Substitutions in a minibinder against an Actinomycetes DUF1990 domain-containing protein

The target is a DUF1990 domain-containing protein from an Actinomycetes bacterium.

Target sequence: MSVPRKPKPRAELRGWASTQRQAPDGAIESEQRVALPHPVVAWDADGARALGRRYWREVEGSLLGLVRPRRAGPGLELRLLGLGPVLLRFDAPRVEASAVRVGCTYPIAGGALARRRGGEISFVQFDGGRLELSSAIRGFFPFLAGRTGRRSLGGTLYKHVQSRIHVAISRRYFAHLIAEASR

Starting binder sequence: MEEKKSVEIFEKFKEIFEKILEPSSNSSIYKKIFKKLQKNFKIKAEEDDEDEAELIIDVFILVVMIALDR

In silico complex, binder last:
């Protein structure tokens, strides 16, 4: 029996910032941050791993089950449905944990949405005086990003489609973590 | 405020996509995906949930991009 879904209270995404930048070689940097009213995970390796697991759970939920995270050896794959192409592939995550910082970083290994292996996606809870949660992509080469001057359409498509989806998922991810930890 | 614009955009993309995919690809899988997206879009638009409706439009566009990948 499922509990009726309570209307989501307006989650306060205080200190929300979203930046995106494309390097001259076509690599994408994208970071979303929010100020936290309280920690959303424990300050240990289990908390760091939970940052990663909760993000992939959010991806599947936000994309209506059309993109499915699956373990692939020590890493992870995002598949289109159960039998569709691998959209993105990740190596085993790296986990960091200290009294003031927990992070989970997945190296990007490939997939249909990646032009080549490279880059990473990271999820970090950090207390540097202000308590923050971040979701960041660094060094990623989208399959539609420009390679030479002949592929500027790829960068445009990324900005308008993949980028908006990643930002929306990050907003939902932050909001859900904050709401769950507020109980 | 932007609900009608979002609905109009979704219907235009759906129409274009159906014409492009019907003759040339594994259209049964993509038809199932688009029926699911359309159903959820209608529900969220009727619930006046602008953020979810916009996300569904972006997912629809992503699926089109994947289907057109050669």
């Amino acid at each position: 029996m499922s509990v009726p879904r309570k209307p989501k209270p307006r989650a306060e995404l205080r200190g929300w910032a979203s930046t995106q930048r494309q390097a001259p070689d076509g690599a994408i940097e994208s970071e979303q941050r929010v100020a936290l009213p309280h920690p959303v995970v424990a300050w240990d390796a289990d908390g760091a791993r939970a940052l990663g697991r909760r993000y992939w759970r959010e991806v599947e939920g936000s994309l209506l089950g059309l993109v499915r995270p699956r373990r692939a050896g020590p890493g992870l794959e995002l598949r289109l449905l159960g039998l569709g192409p691998v959209l993105l592939r990740f190596d085993a995550p790296r986990v960091e944990a200290s009294a003031v910082r927990v992070g989970c970083t997945y190296p990007i290994a490939g997939g249909a949405l990646a032009r080549r292996r490279g880059g990473e996606i990271s999820f970090v809870q950090f207390d540097g005086g202000r308590l923050e949660l971040s979701s960041a992509i660094r060094g990623f080469f989208p399959f539609l990003a420009g390679r030479t001057g002949r592929r500027s359409l790829g960068g445009t498509l990324y900005k308008h489609v993949q980028s908006r989806i990643h930002v929306a998922i990050s907003r939902r991810y932050f909001a859900h973590l904050i709401a769950e930890a507020s109980r | 405020m932007e609900e009608k614009k979002s609905v109009e955009i979704f219907e235009k993309f759906k129409e274009i996509f159906e014409k492009i995919l019907e003759p040339s690809s594994n259209s049964s899988i993509y038809k199932k995906i688009f029926k699911k997206l359309q159903k959820n879009f209608k529900i969220k638009a009727e619930e006046d949930d602008e953020d979810e409706a916009e996300l569904i439009i972006d997912v629809f566009i992503l699926v089109v991009m994947i289907a057109l990948d050669r």

Every structure and every effect on binding described here is predicted by computation, not measured.

Step 1 makes the substitutions I29M, E52K and D58N in the starting binder, which serves as the parent sequence. Ile29, in binder helix 2, grazes target Leu81. In helix 3, Glu52 forms a salt bridge with target Arg172, while Asp58 forms one with target Arg164 and also lies against Ile165 beside it. In a word, the prediction is worse, and the parent sequence stays. The variant cannot be placed reliably on the target. Removing two negative charges that face arginines, and making one of them positive, is a plausible cause.

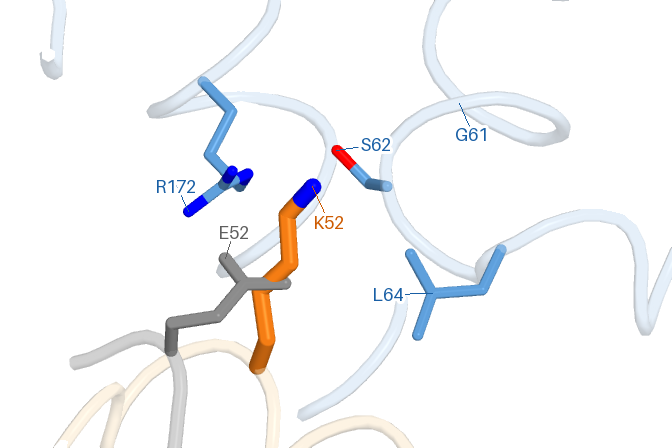
E52K near target Ser62, Leu64 and Arg172, with the old side chain in gray, the new one in orange and target residues in blue. The close-ups each come from a single predicted structure, whose polar contacts are dashed; the description keeps to bonds found in a majority of the models.

Step 2 combines I29L, D58Y and I66F. Binder Ile29 brushes target Leu81, Asp58 pairs with target Arg164, and Ile66, late in helix 3, just reaches target Leu80 and Leu87. Should these substitutions be made, recognition of the target is predicted to deteriorate, so they are dropped. No dependable complex emerges. The salt bridge at position 58 is again impossible, though two added aromatic rings could also be hard to accommodate.

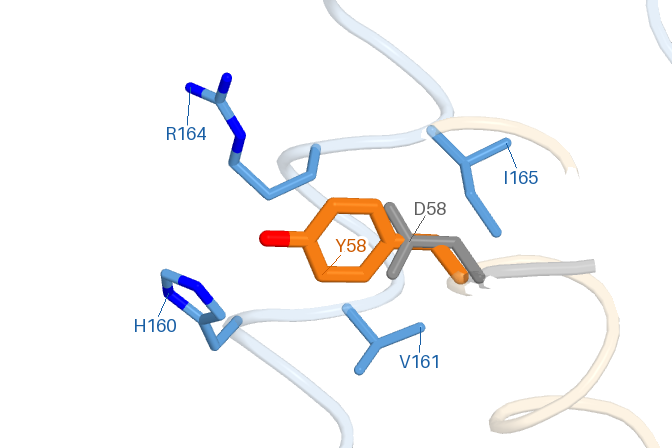
D58Y beside target His160, Val161, Arg164 and Ile165.

Step 3 makes L55Q, I56F and I66S, all in helix 3. Leu55 rests on target Ser62, Ile165 and Arg172. Ile56 has a marginal contact with target Leu64, as Ile66 does with target Leu80 and Leu87. If these changes are made, computed binding is likely to be poorer, and they are not kept. The binder's position becomes uncertain. Polar side chains at 55 and 66 may weaken the helix's hydrophobic face, but their effect cannot be separated from that of I56F.

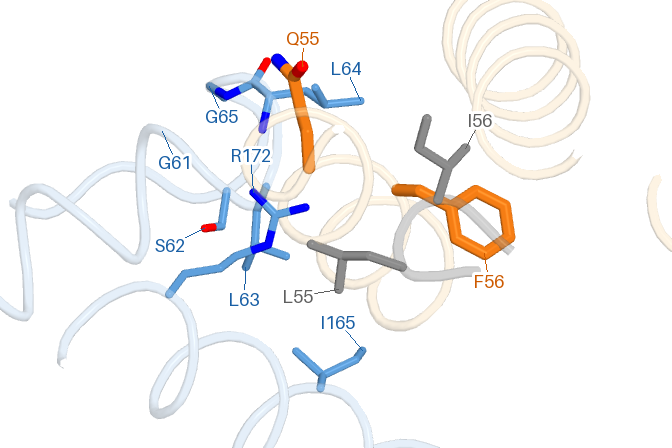
L55Q and I56F overlaid on the parent's pose, near target Ser62, Leu64, Ile165 and Arg172.

Step 4 tries K36Y, L55K and M65L. Lys36, in helix 2, lies against target Leu64 and hydrogen-bonds to its backbone. In helix 3, Leu55 contacts target Ser62, Ile165 and Arg172, and Met65 contacts target Leu157. Benchmarked against the parent sequence, the variant ranks lower for predicted binding and is discarded. Its contacts cannot be read with confidence. One suspect is binder Lys55, which would put a positive charge in a largely nonpolar spot near target Arg172.

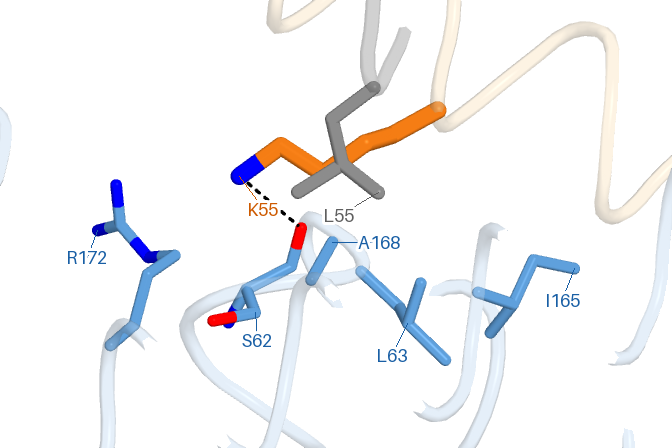
L55K among target Ser62, Leu63, Ile165, Ala168 and Arg172.

Step 5 introduces I33L, D51A and D58A. Ile33, in helix 2, sits on target Leu66 and Leu81. In helix 3, Asp51 skims target Arg172 and Asp58 pairs with target Arg164. The read on this set is a probable loss in predicted affinity, so the parent sequence stands. There is no trustworthy bound structure, but the loss of acidic groups near the target's arginines could again be responsible.

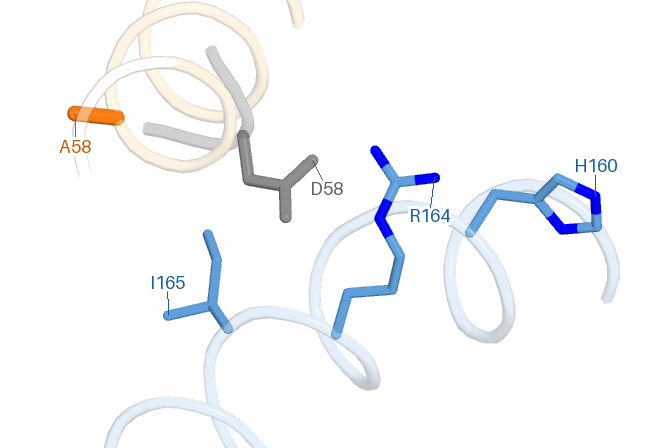
D58A overlaid on the parent's pose, with target His160, Arg164 and Ile165.

Step 6 places E52Y, L55Y and I61W along helix 3. Glu52 pairs with target Arg172, Leu55 meets target Ser62, Ile165 and Arg172, and Ile61 leans on target Val161. Under these substitutions, the modelled interface becomes weaker, and none is retained. The variant finds no well-defined placement. Three large rings on one helical face may keep it from settling against the target.

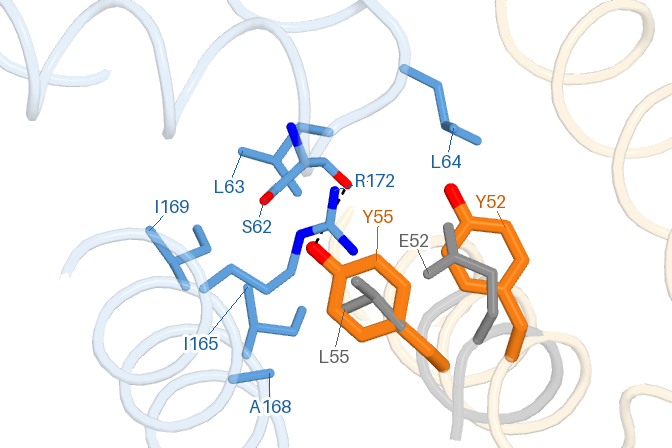
L55Y and E52Y near target Ser62, Leu64, Ile165 and Arg172.

Step 7 makes E52H alone, replacing the glutamate that pairs with target Arg172. Summed up in a word, predicted binding is better, and this variant becomes the parent sequence. His52 lies against target Arg172 and hydrogen-bonds to the backbone of target Ser62. Binder Lys44, Val59 and Leu62 gain contacts with target Leu64, Leu63 and Leu113, respectively, while Lys36 leaves target Leu64 and Ile33 leaves target Leu66. Position 52 evidently does not need a negative charge. Histidine's compact, hydrogen-bonding ring may seat the helix better; lysine and tyrosine appear only with other substitutions, so they cannot be judged alone.

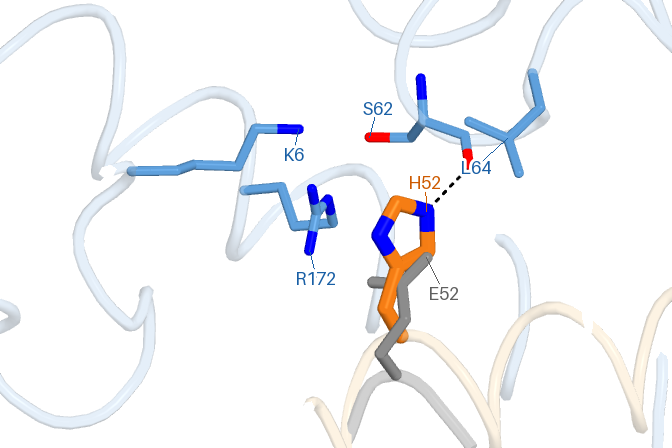
E52H with target Lys6, Ser62, Leu64 and Arg172.

Step 8 makes D58S alone. Binder Asp58 still holds its salt bridge to target Arg164 and touches target Ile165. Should serine replace it, recognition is expected to deteriorate, so aspartate stays. Ser58 keeps the contact with target Ile165 but no longer reaches the arginine. This suggests that the charge pair matters, in line with the earlier variants carrying asparagine, tyrosine or alanine here.

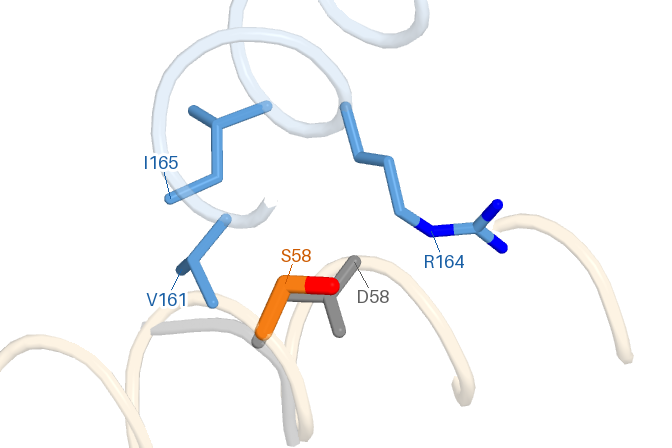
D58S beside target Val161, Arg164 and Ile165.

Step 9 tests I33K in helix 2, where Ile33 now rests on target Leu80 and Leu81. If this substitution is made, binding is predicted to be far poorer, and it is rejected. No reliable bound arrangement is found. The likely cost is bringing a charged group against leucines, which cannot make up for the water it would shed.

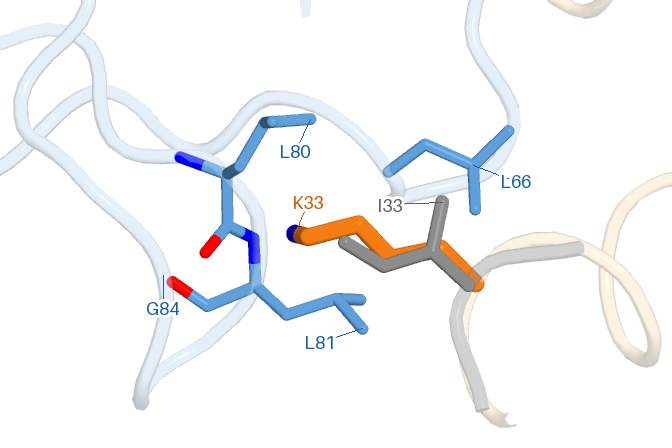
I33K overlaid on the parent's pose, near target Leu66, Leu80 and Leu81.

Step 10 tests S25L in a binder loop, where serine makes no lasting contact with the target. Benchmarked against the parent sequence, the variant ranks about equally for predicted binding and is not adopted. Leucine does not engage the target either, so the added hydrophobic surface presumably has nothing to work on.

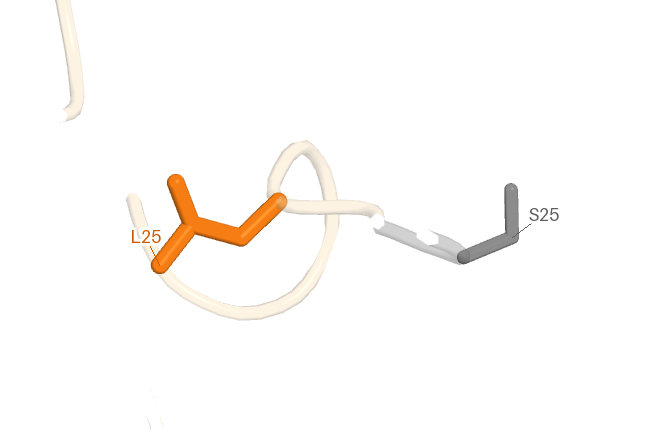
S25L with the old binder overlaid on the new pose and no target residue close enough to draw.

Step 11 combines L21I, L37F and E46D. Leu37, in helix 2, contacts target Leu66; neither Leu21 in helix 1 nor Glu46 in a binder loop engages the target consistently. The read here is a probable gain in computed affinity, and all three enter the parent sequence. Phe37 spans target Leu66 and Leu80, while Ile21 and Asp46 remain outside the interface. Binder Asn40, Leu55 and Val59 pick up target Leu66, Ile169 and Ile165, respectively. The ring's wider coverage of the leucine patch is an appealing explanation, although L37F is not tested alone.

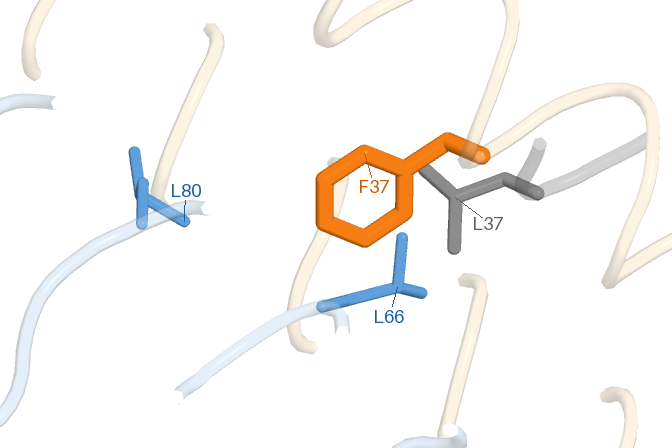
L37F with target Leu66 and Leu80.

Step 12 makes D51Y, I56P and D69E in helix 3. In the current parent, Asp51 forms a salt bridge with target Arg10, and Ile56 lightly touches target Leu64 and Leu66. Asp69 rests on target Phe143 and holds target Arg147 through a salt bridge and a hydrogen bond to its backbone. Under these changes, the interface is predicted to become much weaker, so they are dropped. The complex is too uncertain to inspect. Proline lacks the backbone hydrogen a helix needs and may distort helix 3, though disturbing the two charge pairs could also contribute.

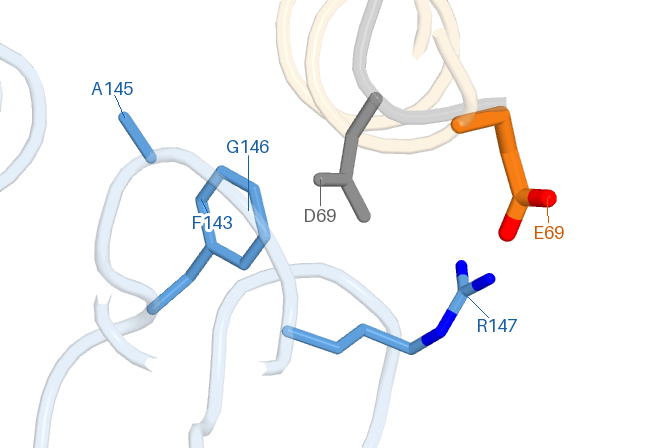
D69E overlaid on the parent's pose, near target Phe143 and Arg147.

Step 13 brings together Y30L, I43E and M65I. In helix 2, Tyr30 grazes target Pro85 and Ile43 has no persistent target contact. In helix 3, Met65 lies on target Leu157. In short, predicted binding is far better, and this variant becomes the parent sequence. Ile65 contacts both target Leu157 and Tyr158, whereas Leu30 and Glu43 have no regular partner on the target. Binder Phe41 and Ala45 close in on target Leu64, and Asn40 trades packing against that residue for a hydrogen bond to its backbone. Ile33 releases target Leu80 and Leu81. The branched, less flexible isoleucine may fit well at 65, and helix 2 may sit differently, but no single substitution can be credited.

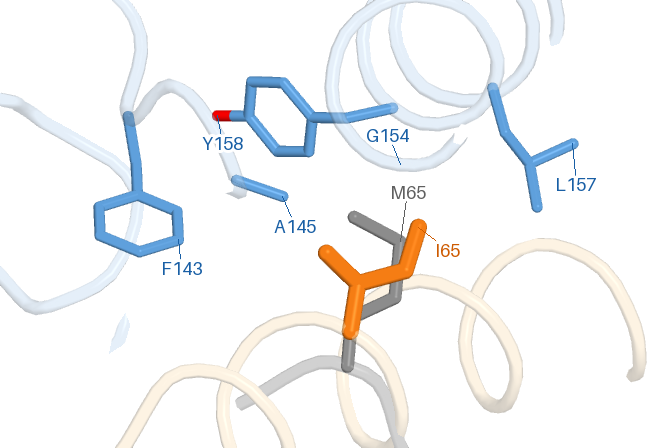
M65I near target Phe143, Gly154, Leu157 and Tyr158.

Step 14 tries N40S, V59A and R70Q. Asn40, in helix 2, bonds to the backbone of target Leu64 and touches target Leu66. Val59, in helix 3, contacts target Leu63 and Ile165, and the binder's terminal Arg70 just reaches target Ala112. Should these be made, modelled recognition deteriorates sharply, and the parent sequence is kept. The binder shifts on the target. Ser40 loses the hydrogen bond, Ala59 keeps only target Leu63, and Gln70 has no stable contact. Binder Lys36, Phe37 and Ala45 also lose packing, and a new salt bridge from Asp49 to target Arg172 does not compensate. The shorter side chains at 40 and 59 probably fail to span their gaps.

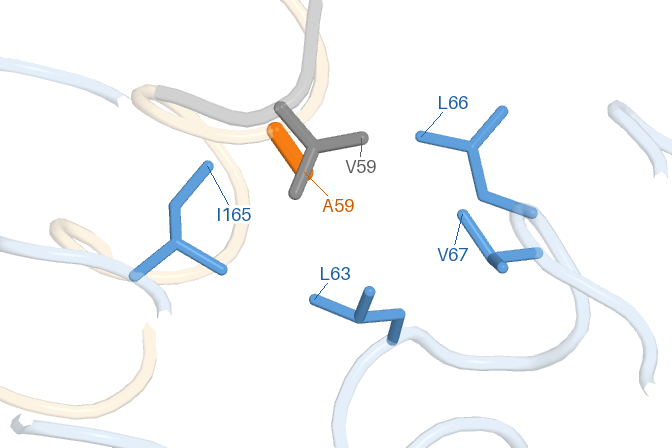
V59A among target Leu63, Leu66, Val67 and Ile165.

Step 15 makes F37I, F41Y and D49N. In helix 2, Phe37 covers target Leu66 and Leu80, and Phe41 meets target Leu64. Asp49, in a binder loop, brushes target Arg172. If these substitutions are made, binding is expected to be poorer, so they are set aside. Ile37 reaches only target Leu66, Tyr41 stays on target Leu64, and Asn49 skims target Arg10. Binder Asn40, Lys44 and Ala45 lose packing, although Val59 and Asp69 gain contacts. The result fits a preference for a broad ring at 37 without proving it.

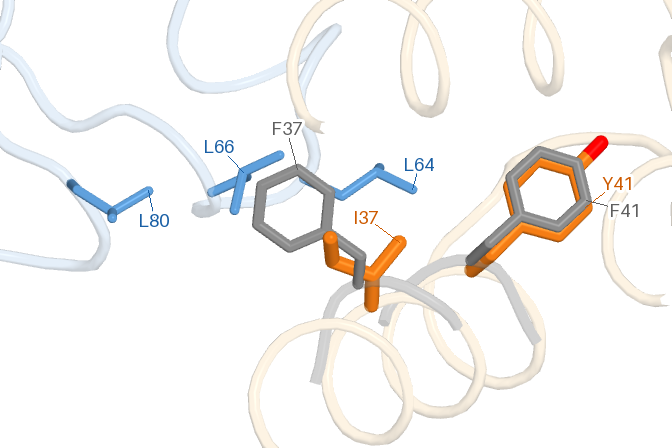
F37I and F41Y with target Leu64, Leu66 and Leu80.

Step 16 combines K4E, K35E and I66L. Lys4, near the binder's N terminus, and Lys35, in helix 2, make no sustained target contact. Ile66 now nestles against target Ala112, Leu113 and Phe143. Set against the parent sequence, the variant ranks about level for predicted binding and is not carried forward. Binder Leu66 keeps the same partners, and Lys44 adds a hydrogen bond to the backbone of target Leu64. The site seems to accept either aliphatic side chain, and the charge reversals appear to matter little.

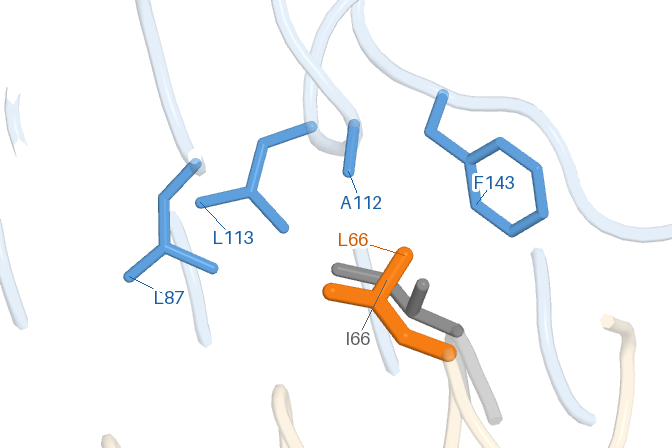
I66L near target Leu87, Ala112, Leu113 and Phe143.

The best design is the one from step 13, which carries L21I, Y30L, L37F, I43E, E46D, E52H and M65I. It is predicted to bind far better than the starting binder, and its interface is modelled with confidence.

Final binder sequence: MEEKKSVEIFEKFKEIFEKIIEPSSNSSILKKIFKKFQKNFKEKADEDDEDHAELIIDVFILVVIIALDR

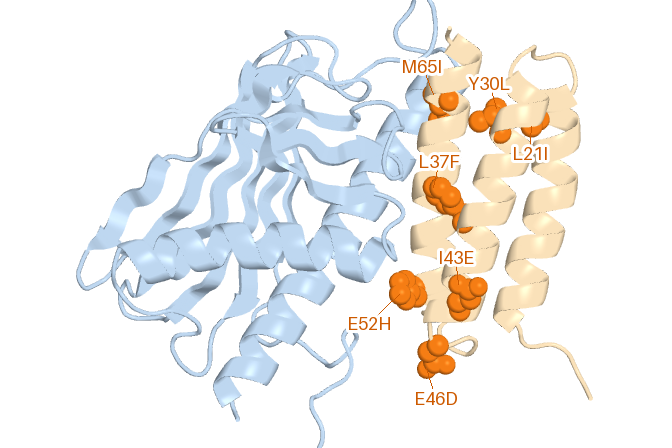
The whole final complex, with the target in pale blue, the binder in pale orange and side chains that differ from the start as orange spheres.

Against this target, the predictions favor a mostly aliphatic face on helix 3. Binder Leu55, Ile56 and Val59 together cover target Leu63, Leu64, Leu66 and Ile165. Binder Ile61, Leu62 and Ile65 cover target Leu157, Tyr158 and Val161, and isoleucine or leucine at 66 meets target Ala112, Leu113 and Phe143. On helix 2, the favored design lays Phe37 across target Leu66 and Leu80, and Phe41 on target Leu64. The favored polar residues each have a specific partner: aspartate at 58 for target Arg164, histidine at 52 for target Arg172 and the Ser62 backbone, and asparagine at 40 for the target's Leu64 backbone.

Single substitutions argue against removing the charge at 58 or putting lysine at 33. With less certainty, because the changes come in groups, the predictions also disfavor polar residues at 55, smaller side chains at 37, 40 and 59, and proline or several bulky rings in helix 3.